Designing a minibinder against a Bacteroidota phosphatase-domain protein

Our target was a protein from Bacteroidota that contains a phosphotyrosine protein phosphatase I domain. The site consisted mostly of loops, with a short stretch of helix and a little strand, and it mixed nonpolar side chains with serines and several acidic residues.

The target sequence was: MIKNIILSILVIYTIFACETNSKSKEIVFVCTHGAARSPIATAYFNKLAKEHNLNYHAVFRGTEPDSSLTQETVNGLAIDGFDTKNWKPEKVTMNDIEKANKVITFDCSVPSASADEMIEWNGTPSISKDYNIARDVIKNHVEQLIEKLKKE

The starting binder, 90 residues forming two helices, was: WRQLRQRRRQLQERQFEQHLRQQQQQRQQFQRQLRNTSGDNSQQQQQLRRQHQQQQRQQVRQYNQQQRRQRQQYQQEDRRYLLLLLLLLD

This is the structural model for those sequences.
Amino acid sequence: MIKNIILSILVIYTIFACETNSKSKEIVFVCTHGAARSPIATAYFNKLAKEHNLNYHAVFRGTEPDSSLTQETVNGLAIDGFDTKNWKPEKVTMNDIEKANKVITFDCSVPSASADEMIEWNGTPSISKDYNIARDVIKNHVEQLIEKLKKE
Amino acid sequence: WRQLRQRRRQLQERQFEQHLRQQQQQRQQFQRQLRNTSGDNSQQQQQLRRQHQQQQRQQVRQYNQQQRRQRQQYQQEDRRYLLLLLLLLD
């Protein structure tokens, strides 16, 4: 009797461990300062995900976050129709990486041992030199990611 | 059981934060190296950028290996604990 109860508990525990591995719908964009590349990616991801009725949401983080977005990012996103009034870079945490469906990095390195998927988008042109060129590179990456998520 | 998982979690969070601090220190060193090679030698700066990127990737790999070994160790500890419980019930 006691052996059967313990075996049942072990089976229930293993079933719950397997069953609860449902993937988060959160995408985490990470750059060093959290102030230019990752906010731009977040803005376009959330816009396009909503337009395609995808149940995904993006946030942005920095490994060494600034206190605010760069002025070029604020100005460019405003021209593009985004409101960044309350946007503030936040430091990436282990919880962010663990809960993310995908973690995307821009020329920075984060620990990836617990992430479901890590993607690197390196080499984005400088936002401060030409916002439109950099924005278009980021937007193209986001569009490809959206198409990938539609197939999952 | 719950206290053990909480202590393991706290250790993992400290290791994550230590890794981020190491990355920050290396980036600061890299920025100083770029300033100290302020001659118009773009080949030297490109080589420094590649070396820095390689160093960051190696650190991430070392961290990931450490976490994988630690996870395997925790799995072994969990199996021994469950075996001990079964033996005590006999």

All structures and outcomes here were computed predictions, untested by experiment. A script made each candidate by changing the best design so far, which I'll call the template. Residues belong to the binder unless I assign them to the target.

At the start, Phe16 on the first helix lay against the target's Thr93, Met94, Ile97 and Pro111, with salt bridges along the helix on either side. The second helix ran along the target's loop from Ser109 to Ala113.

We began on the first helix, with lysine in place of Leu20 and leucine in place of Gln24. Predicted binding was essentially unchanged. Their respective contacts with the target's Val92 and Glu64 disappeared, but the binder settled in a different position, which may have compensated. The template stayed.

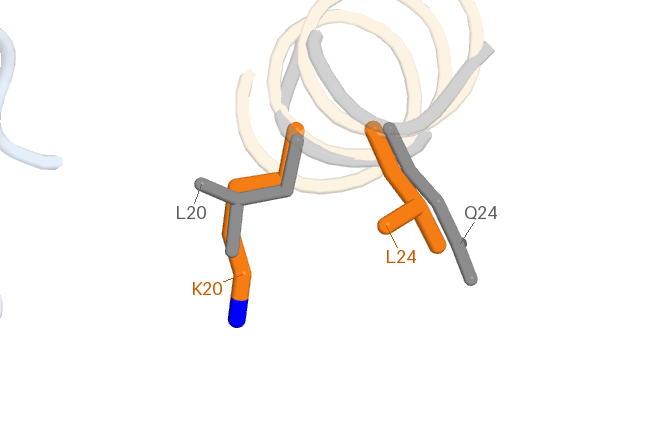
Lysine for Leu20 and leucine for Gln24, with the old binder overlaid on the new pose; old side chains are gray, new ones orange and target residues blue, though none is close enough to appear here. In every panel, a dashed line is a polar contact in that particular model; only those that persist from model to model count as bonds in the text.

At the binder's tail came histidine in place of Leu89 and phenylalanine in place of Asp90, and predicted affinity held level. Position 89 left the target's Ile6 while Phe90 found its Met1, and Arg5 paired with its Glu19. Neither change was kept.

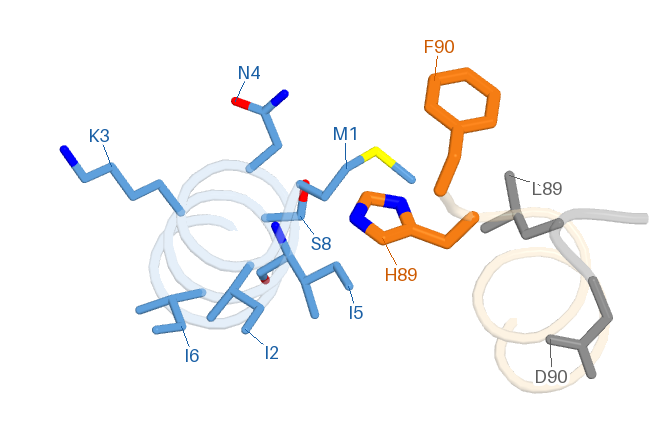
Histidine for Leu89 and phenylalanine for Asp90, near the target's Met1, Ile5, Ile6 and Ser8.

With methionine in place of Arg27 and isoleucine in place of Arg57, the modelled interaction got weaker. The arginines had formed salt bridges to the target's Glu64 and Glu120, which nonpolar side chains cannot do. Neither replacement held a contact, and the binder shifted.

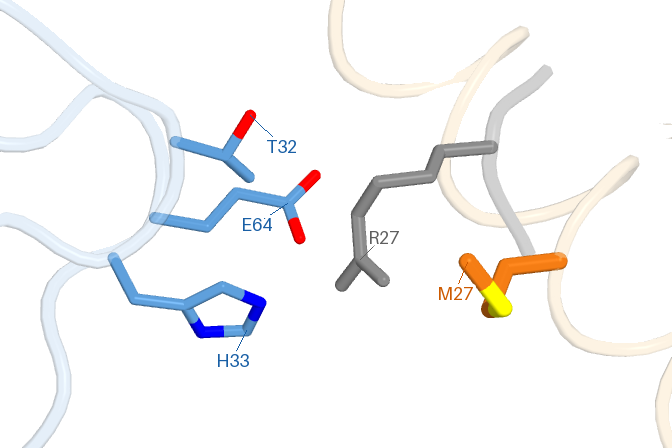
Methionine for Arg27, beside the target's Thr32, His33 and Glu64.

Aspartate in place of Glu17 and arginine in place of Gln24 left predicted binding about the same, and were set aside. The shorter acid still reached the target's Lys91, and Arg24 rested on its Glu64 much as glutamine had.

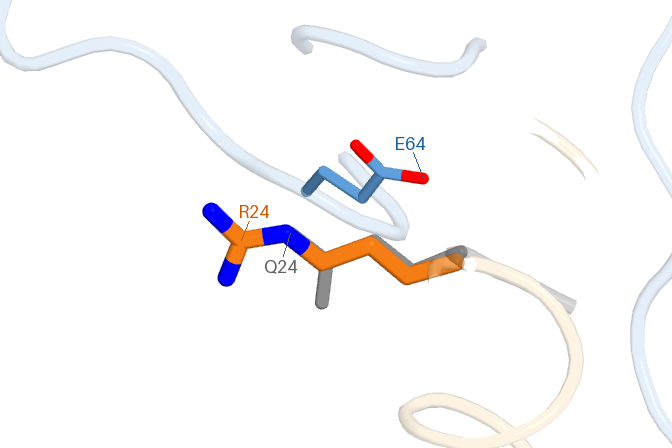
Arginine for Gln24, beside the target's Glu64.

On the second helix, the next candidate had methionine in place of Gln56 and aspartate in place of Asn64. Predicted affinity rose, and this became the template. Position 56 only grazed the target's Ser109, before and after. Asp64 preserved the hydrogen bonds to the target's Ser112 and Ala113, and now also nestled against that serine. A carboxylate accepts hydrogen bonds well from backbone amides and hydroxyls, so Asp64 seemed the likelier contributor, although it was not tried alone.

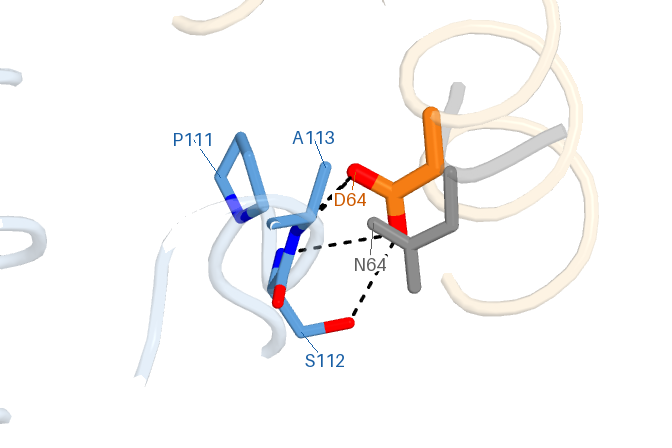
Aspartate for Asn64, with the target's Pro111, Ser112 and Ala113.

Then came tyrosine in place of Phe16 and asparagine in place of Asp64, and predicted binding was reduced. The binder sat differently. Tyr16 gave up the target's Met94 and Ile97 and hydrogen-bonded to the backbone of its Ser109, while Asn64 made none of the loop hydrogen bonds. Asparagine had made them in the starting design, so I suspect the tyrosine's added hydroxyl drove the rearrangement.

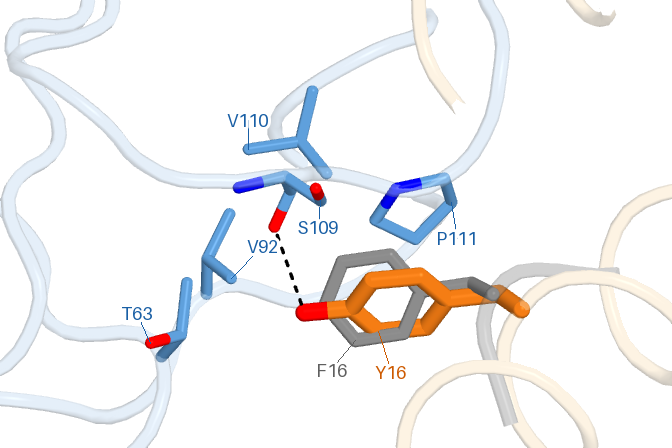
Tyrosine for Phe16, with the old binder overlaid on the new pose, near the target's Ser109, Val110 and Pro111.

With phenylalanine in place of Gln53 and asparagine in place of Gln67, the modelled interaction got stronger. Neither glutamine had held a lasting contact in the template. Now the ring lay on the target's Asp107 and Cys108, Asn67 met its Ala113, and Arg71 gained a salt bridge to its Glu98. The wider footprint probably helped, and both changes were carried forward.

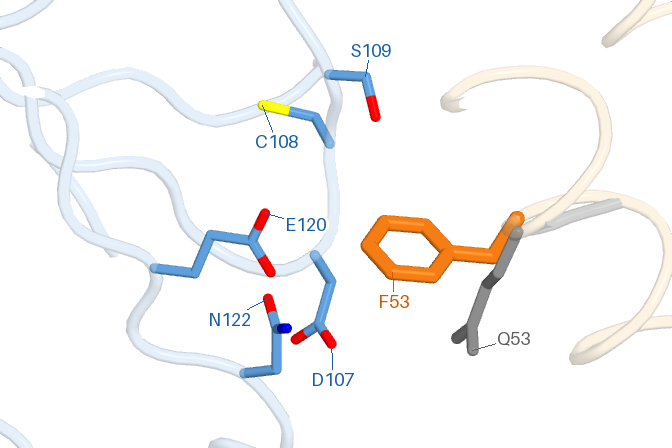
Phenylalanine for Gln53, with the old binder overlaid on the new pose, near the target's Asp107, Cys108 and Asn122.

Glutamine in place of Met56 was paired with isoleucine in place of Val60, and predicted affinity fell. Position 56 remained marginal. Ile60 added the target's Pro111 to valine's contacts with Ser109 and Val110, but on the other helix Leu20 lost its packing and Gln23 a hydrogen bond to the target's backbone. Perhaps the extra bulk nudged that helix away.

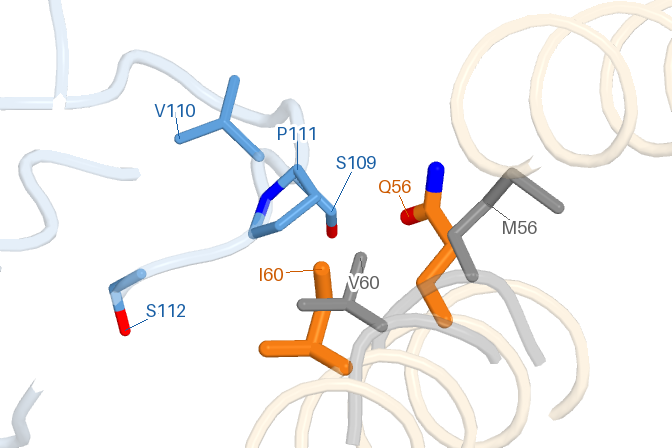
Isoleucine for Val60 and glutamine for Met56, along the target's Ser109 to Ser112.

Histidine in place of Arg9 and arginine in place of Phe16 sharply reduced predicted binding. No reliable arrangement of the complex emerged, so I can only reason from the old contacts. Arg9 had paired with the target's Glu98, and Phe16 had covered a largely nonpolar patch where a charge would be costly to bury.

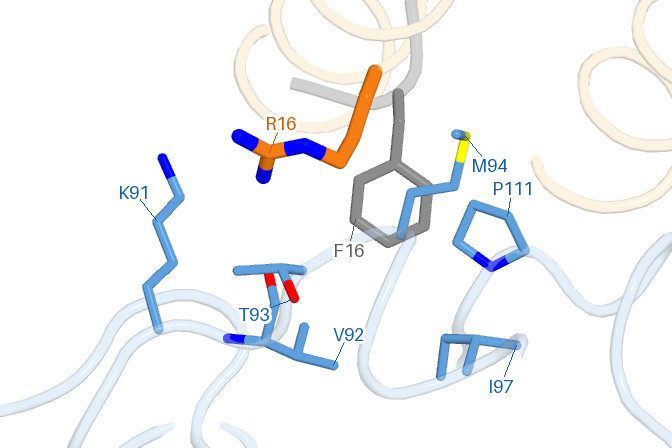
Arginine for Phe16, overlaid on the earlier design's pose, near the target's Met94, Ile97 and Pro111.

Another candidate combined phenylalanine in place of Leu20, tryptophan in place of Phe53, and histidine in place of both Arg57 and Tyr63. The modelled interaction weakened. The larger side chains at 20 and 53 touched more of the target, His63 stayed on its Pro111, and the salt bridge from position 57 to its Glu120 was lost. The contacts did not single out a cause.

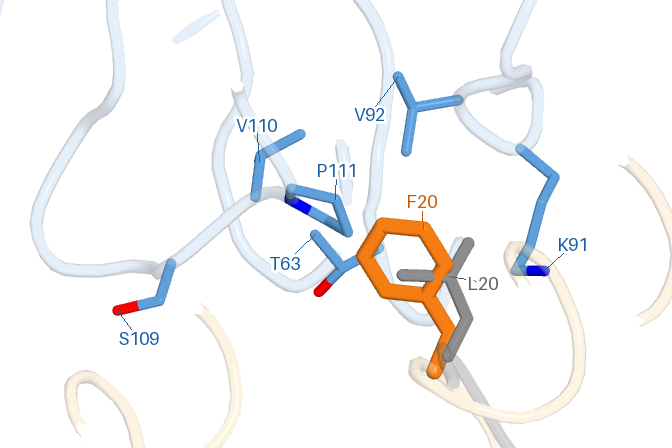
Phenylalanine for Leu20, among the target's Thr63, Lys91, Val92, Val110 and Pro111.

With alanine in place of Gln24 and glutamine in place of Asp64, predicted affinity fell steeply. Ala24 still touched the target's Glu64, but Gln64 merely brushed its Ser112, and the hydrogen bonds there were gone. The longer, neutral side chain apparently fitted this loop poorly.

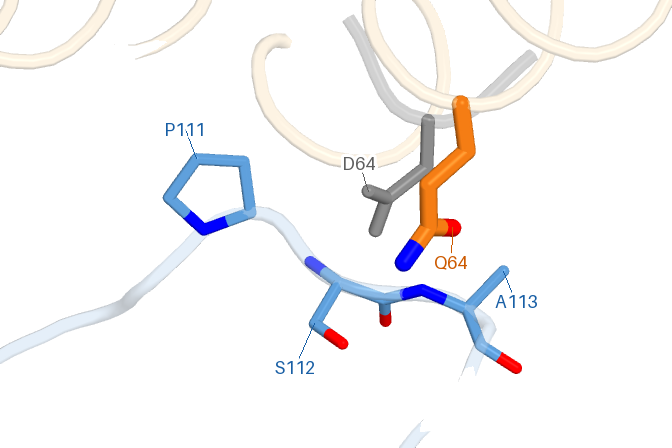
Glutamine for Asp64, beside the target's Pro111, Ser112 and Ala113.

Next were lysine in place of Gln24 and leucine in place of Phe53, which reduced predicted binding. Lys24 remained against the target's Glu64. Leu53 kept the target's Asp107 but lost its Cys108, and Arg71's salt bridge also went. A flat ring may cover this spot better than a branched chain.

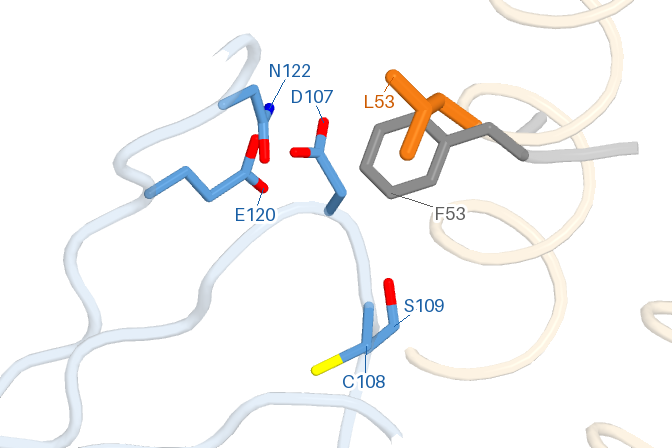
Leucine for Phe53, near the target's Asp107, Cys108 and Asn122.

Isoleucine in place of Glu13 and methionine in place of Leu20 made the modelled interaction far weaker. Glu13 had leaned on the target's Met94, and Leu20 on its Thr63 and Lys91. This candidate could not be placed on the target with confidence, so the reason remained unclear.

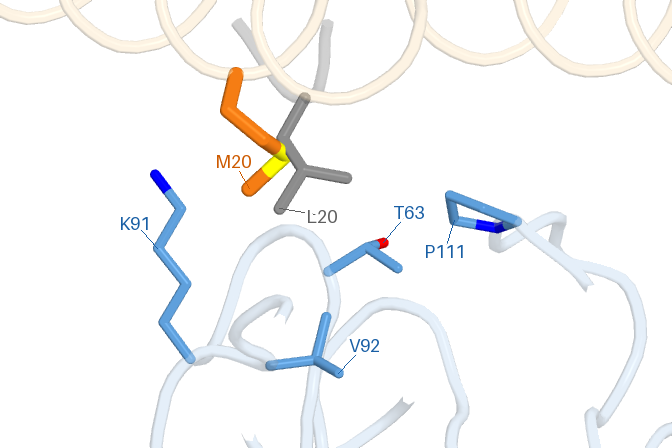
Methionine for Leu20, with the target's Thr63, Lys91, Val92 and Pro111.

The following candidate carried glutamine in place of Leu20, histidine in place of both Gln24 and Asp78, and tyrosine in place of Leu82. Predicted affinity dropped a long way. The binder shifted: Gln20 kept the target's Lys91 but lost its Thr63, His24 scarcely reached its Glu64, and position 82 left its Ile12 and Ile15. Position 78 made no lasting contact either way. The scattered losses of packing may have added up.

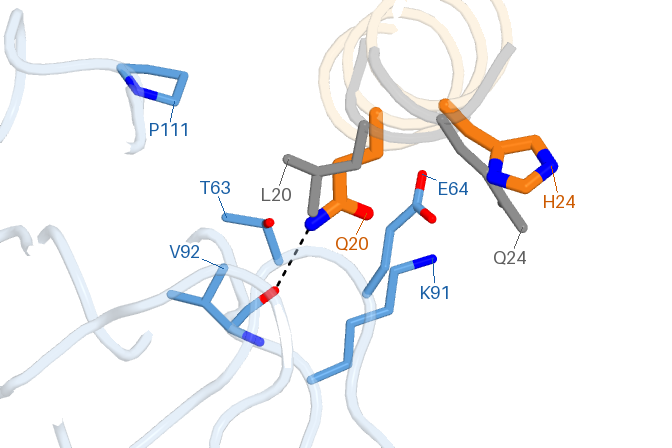
Glutamine for Leu20 and histidine for Gln24, near the target's Thr63, Glu64 and Lys91.

With tyrosine in place of Arg9 and serine in place of Asp64, predicted binding was greatly reduced. Tyr9 stayed on the target's Met94 but traded the salt bridge with its Glu98 for a hydrogen bond to its Asn95. Ser64 retained only the bond to the backbone of the target's Ser112, presumably because a small hydroxyl cannot span the loop as a carboxylate does. Either loss could have mattered.

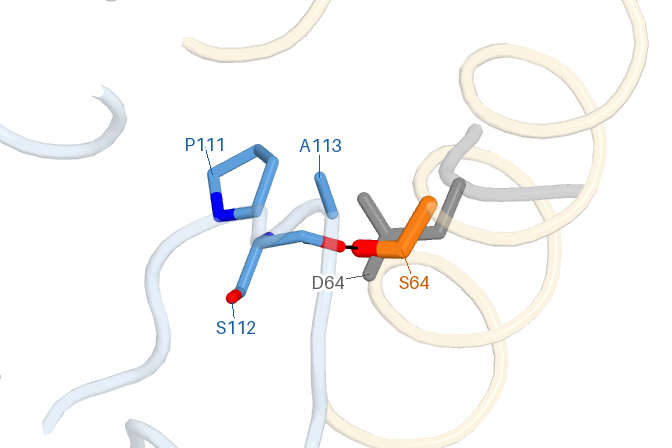
Serine for Asp64, beside the target's Pro111, Ser112 and Ala113.

Then came arginine in place of Gln44, glycine in place of Gln55, glutamine in place of Arg57 and threonine in place of Val60. Predicted affinity rose, and all four entered the template. Positions 44 and 55 had no stable contact before or after, and Gln57 gave up the salt bridge to the target's Glu120. Threonine, about the size of valine but bearing a hydroxyl, exchanged packing for a hydrogen bond to the target's Ser109. That was a plausible source of the gain, though it was never isolated.

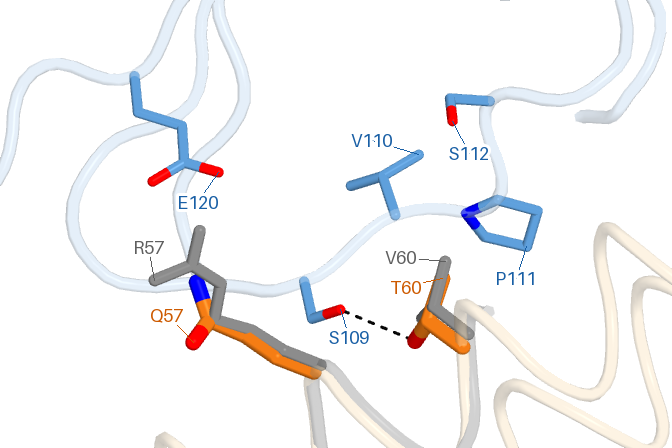
Threonine for Val60 and glutamine for Arg57, near the target's Ser109, Val110 and Glu120.

Alanine in place of Phe30, phenylalanine in place of Tyr63, arginine in place of Gln65 and glutamate in place of Tyr81 left predicted binding about unchanged, so the template stood. Phe63 lay on the target's Pro111 as tyrosine had, suggesting that the hydroxyl was dispensable. The other three positions stayed out of regular contact.

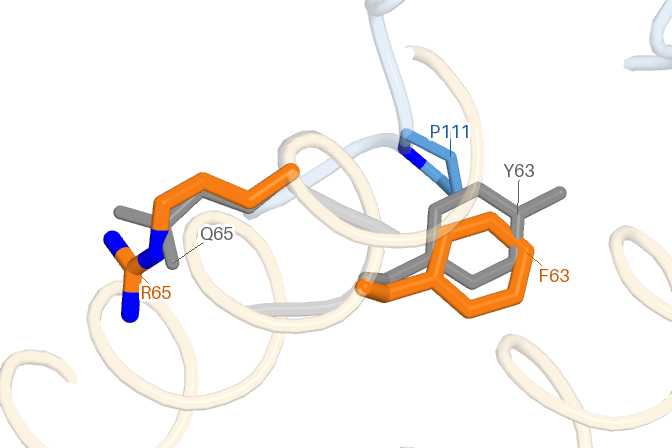
Phenylalanine for Tyr63 and arginine for Gln65, with the old binder overlaid on the new pose, near the target's Pro111.

The best design overall therefore carried Arg44, Phe53, Gly55, Met56, Gln57, Thr60, Asp64 and Asn67. Its predicted binding was greatly improved over the start, and its interface was modelled with confidence.

Its sequence was: WRQLRQRRRQLQERQFEQHLRQQQQQRQQFQRQLRNTSGDNSQRQQQLRRQHFQGMQQQTRQYDQQNRRQRQQYQQEDRRYLLLLLLLLD

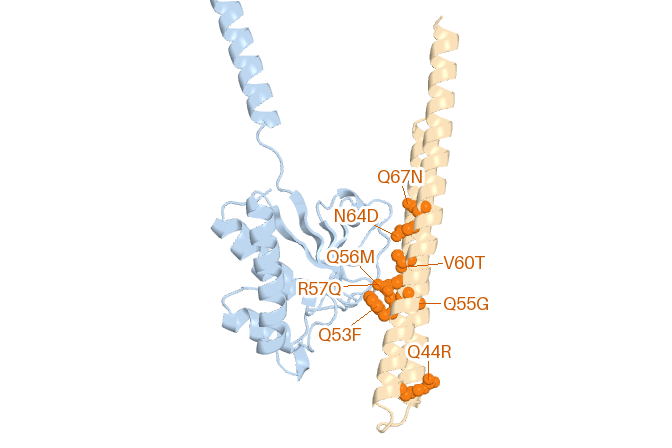
The whole final complex, with the target pale blue, the binder pale orange and side chains that differ from the start as orange spheres.

So what did this target want from a binder? Changes always came in groups, so the lessons for single positions are inferences. On the first helix, the predictions favored phenylalanine at 16 against the target's Met94, Ile97 and Pro111, with leucine at 20 nearby and arginines at 9 and 27 facing its Glu98 and Glu64.

On the second helix, they favored aspartate at 64 to hydrogen-bond with the target's Ser112 and Ala113, a compact threonine at 60 for its Ser109, and asparagine at 67 beside its Ala113. They also favored phenylalanine at 53 over the target's Asp107 and Cys108, and tyrosine or phenylalanine at 63 on its Pro111. The salt bridge from 57 was expendable.

The predictions argued against a charge or hydroxyl at 16, glutamine or serine at 64, and giving up the arginines at 9 and 27. Nor did they reward bulk at 20, 53 or 60, where larger side chains touched more of the target in candidates whose predicted affinity fell.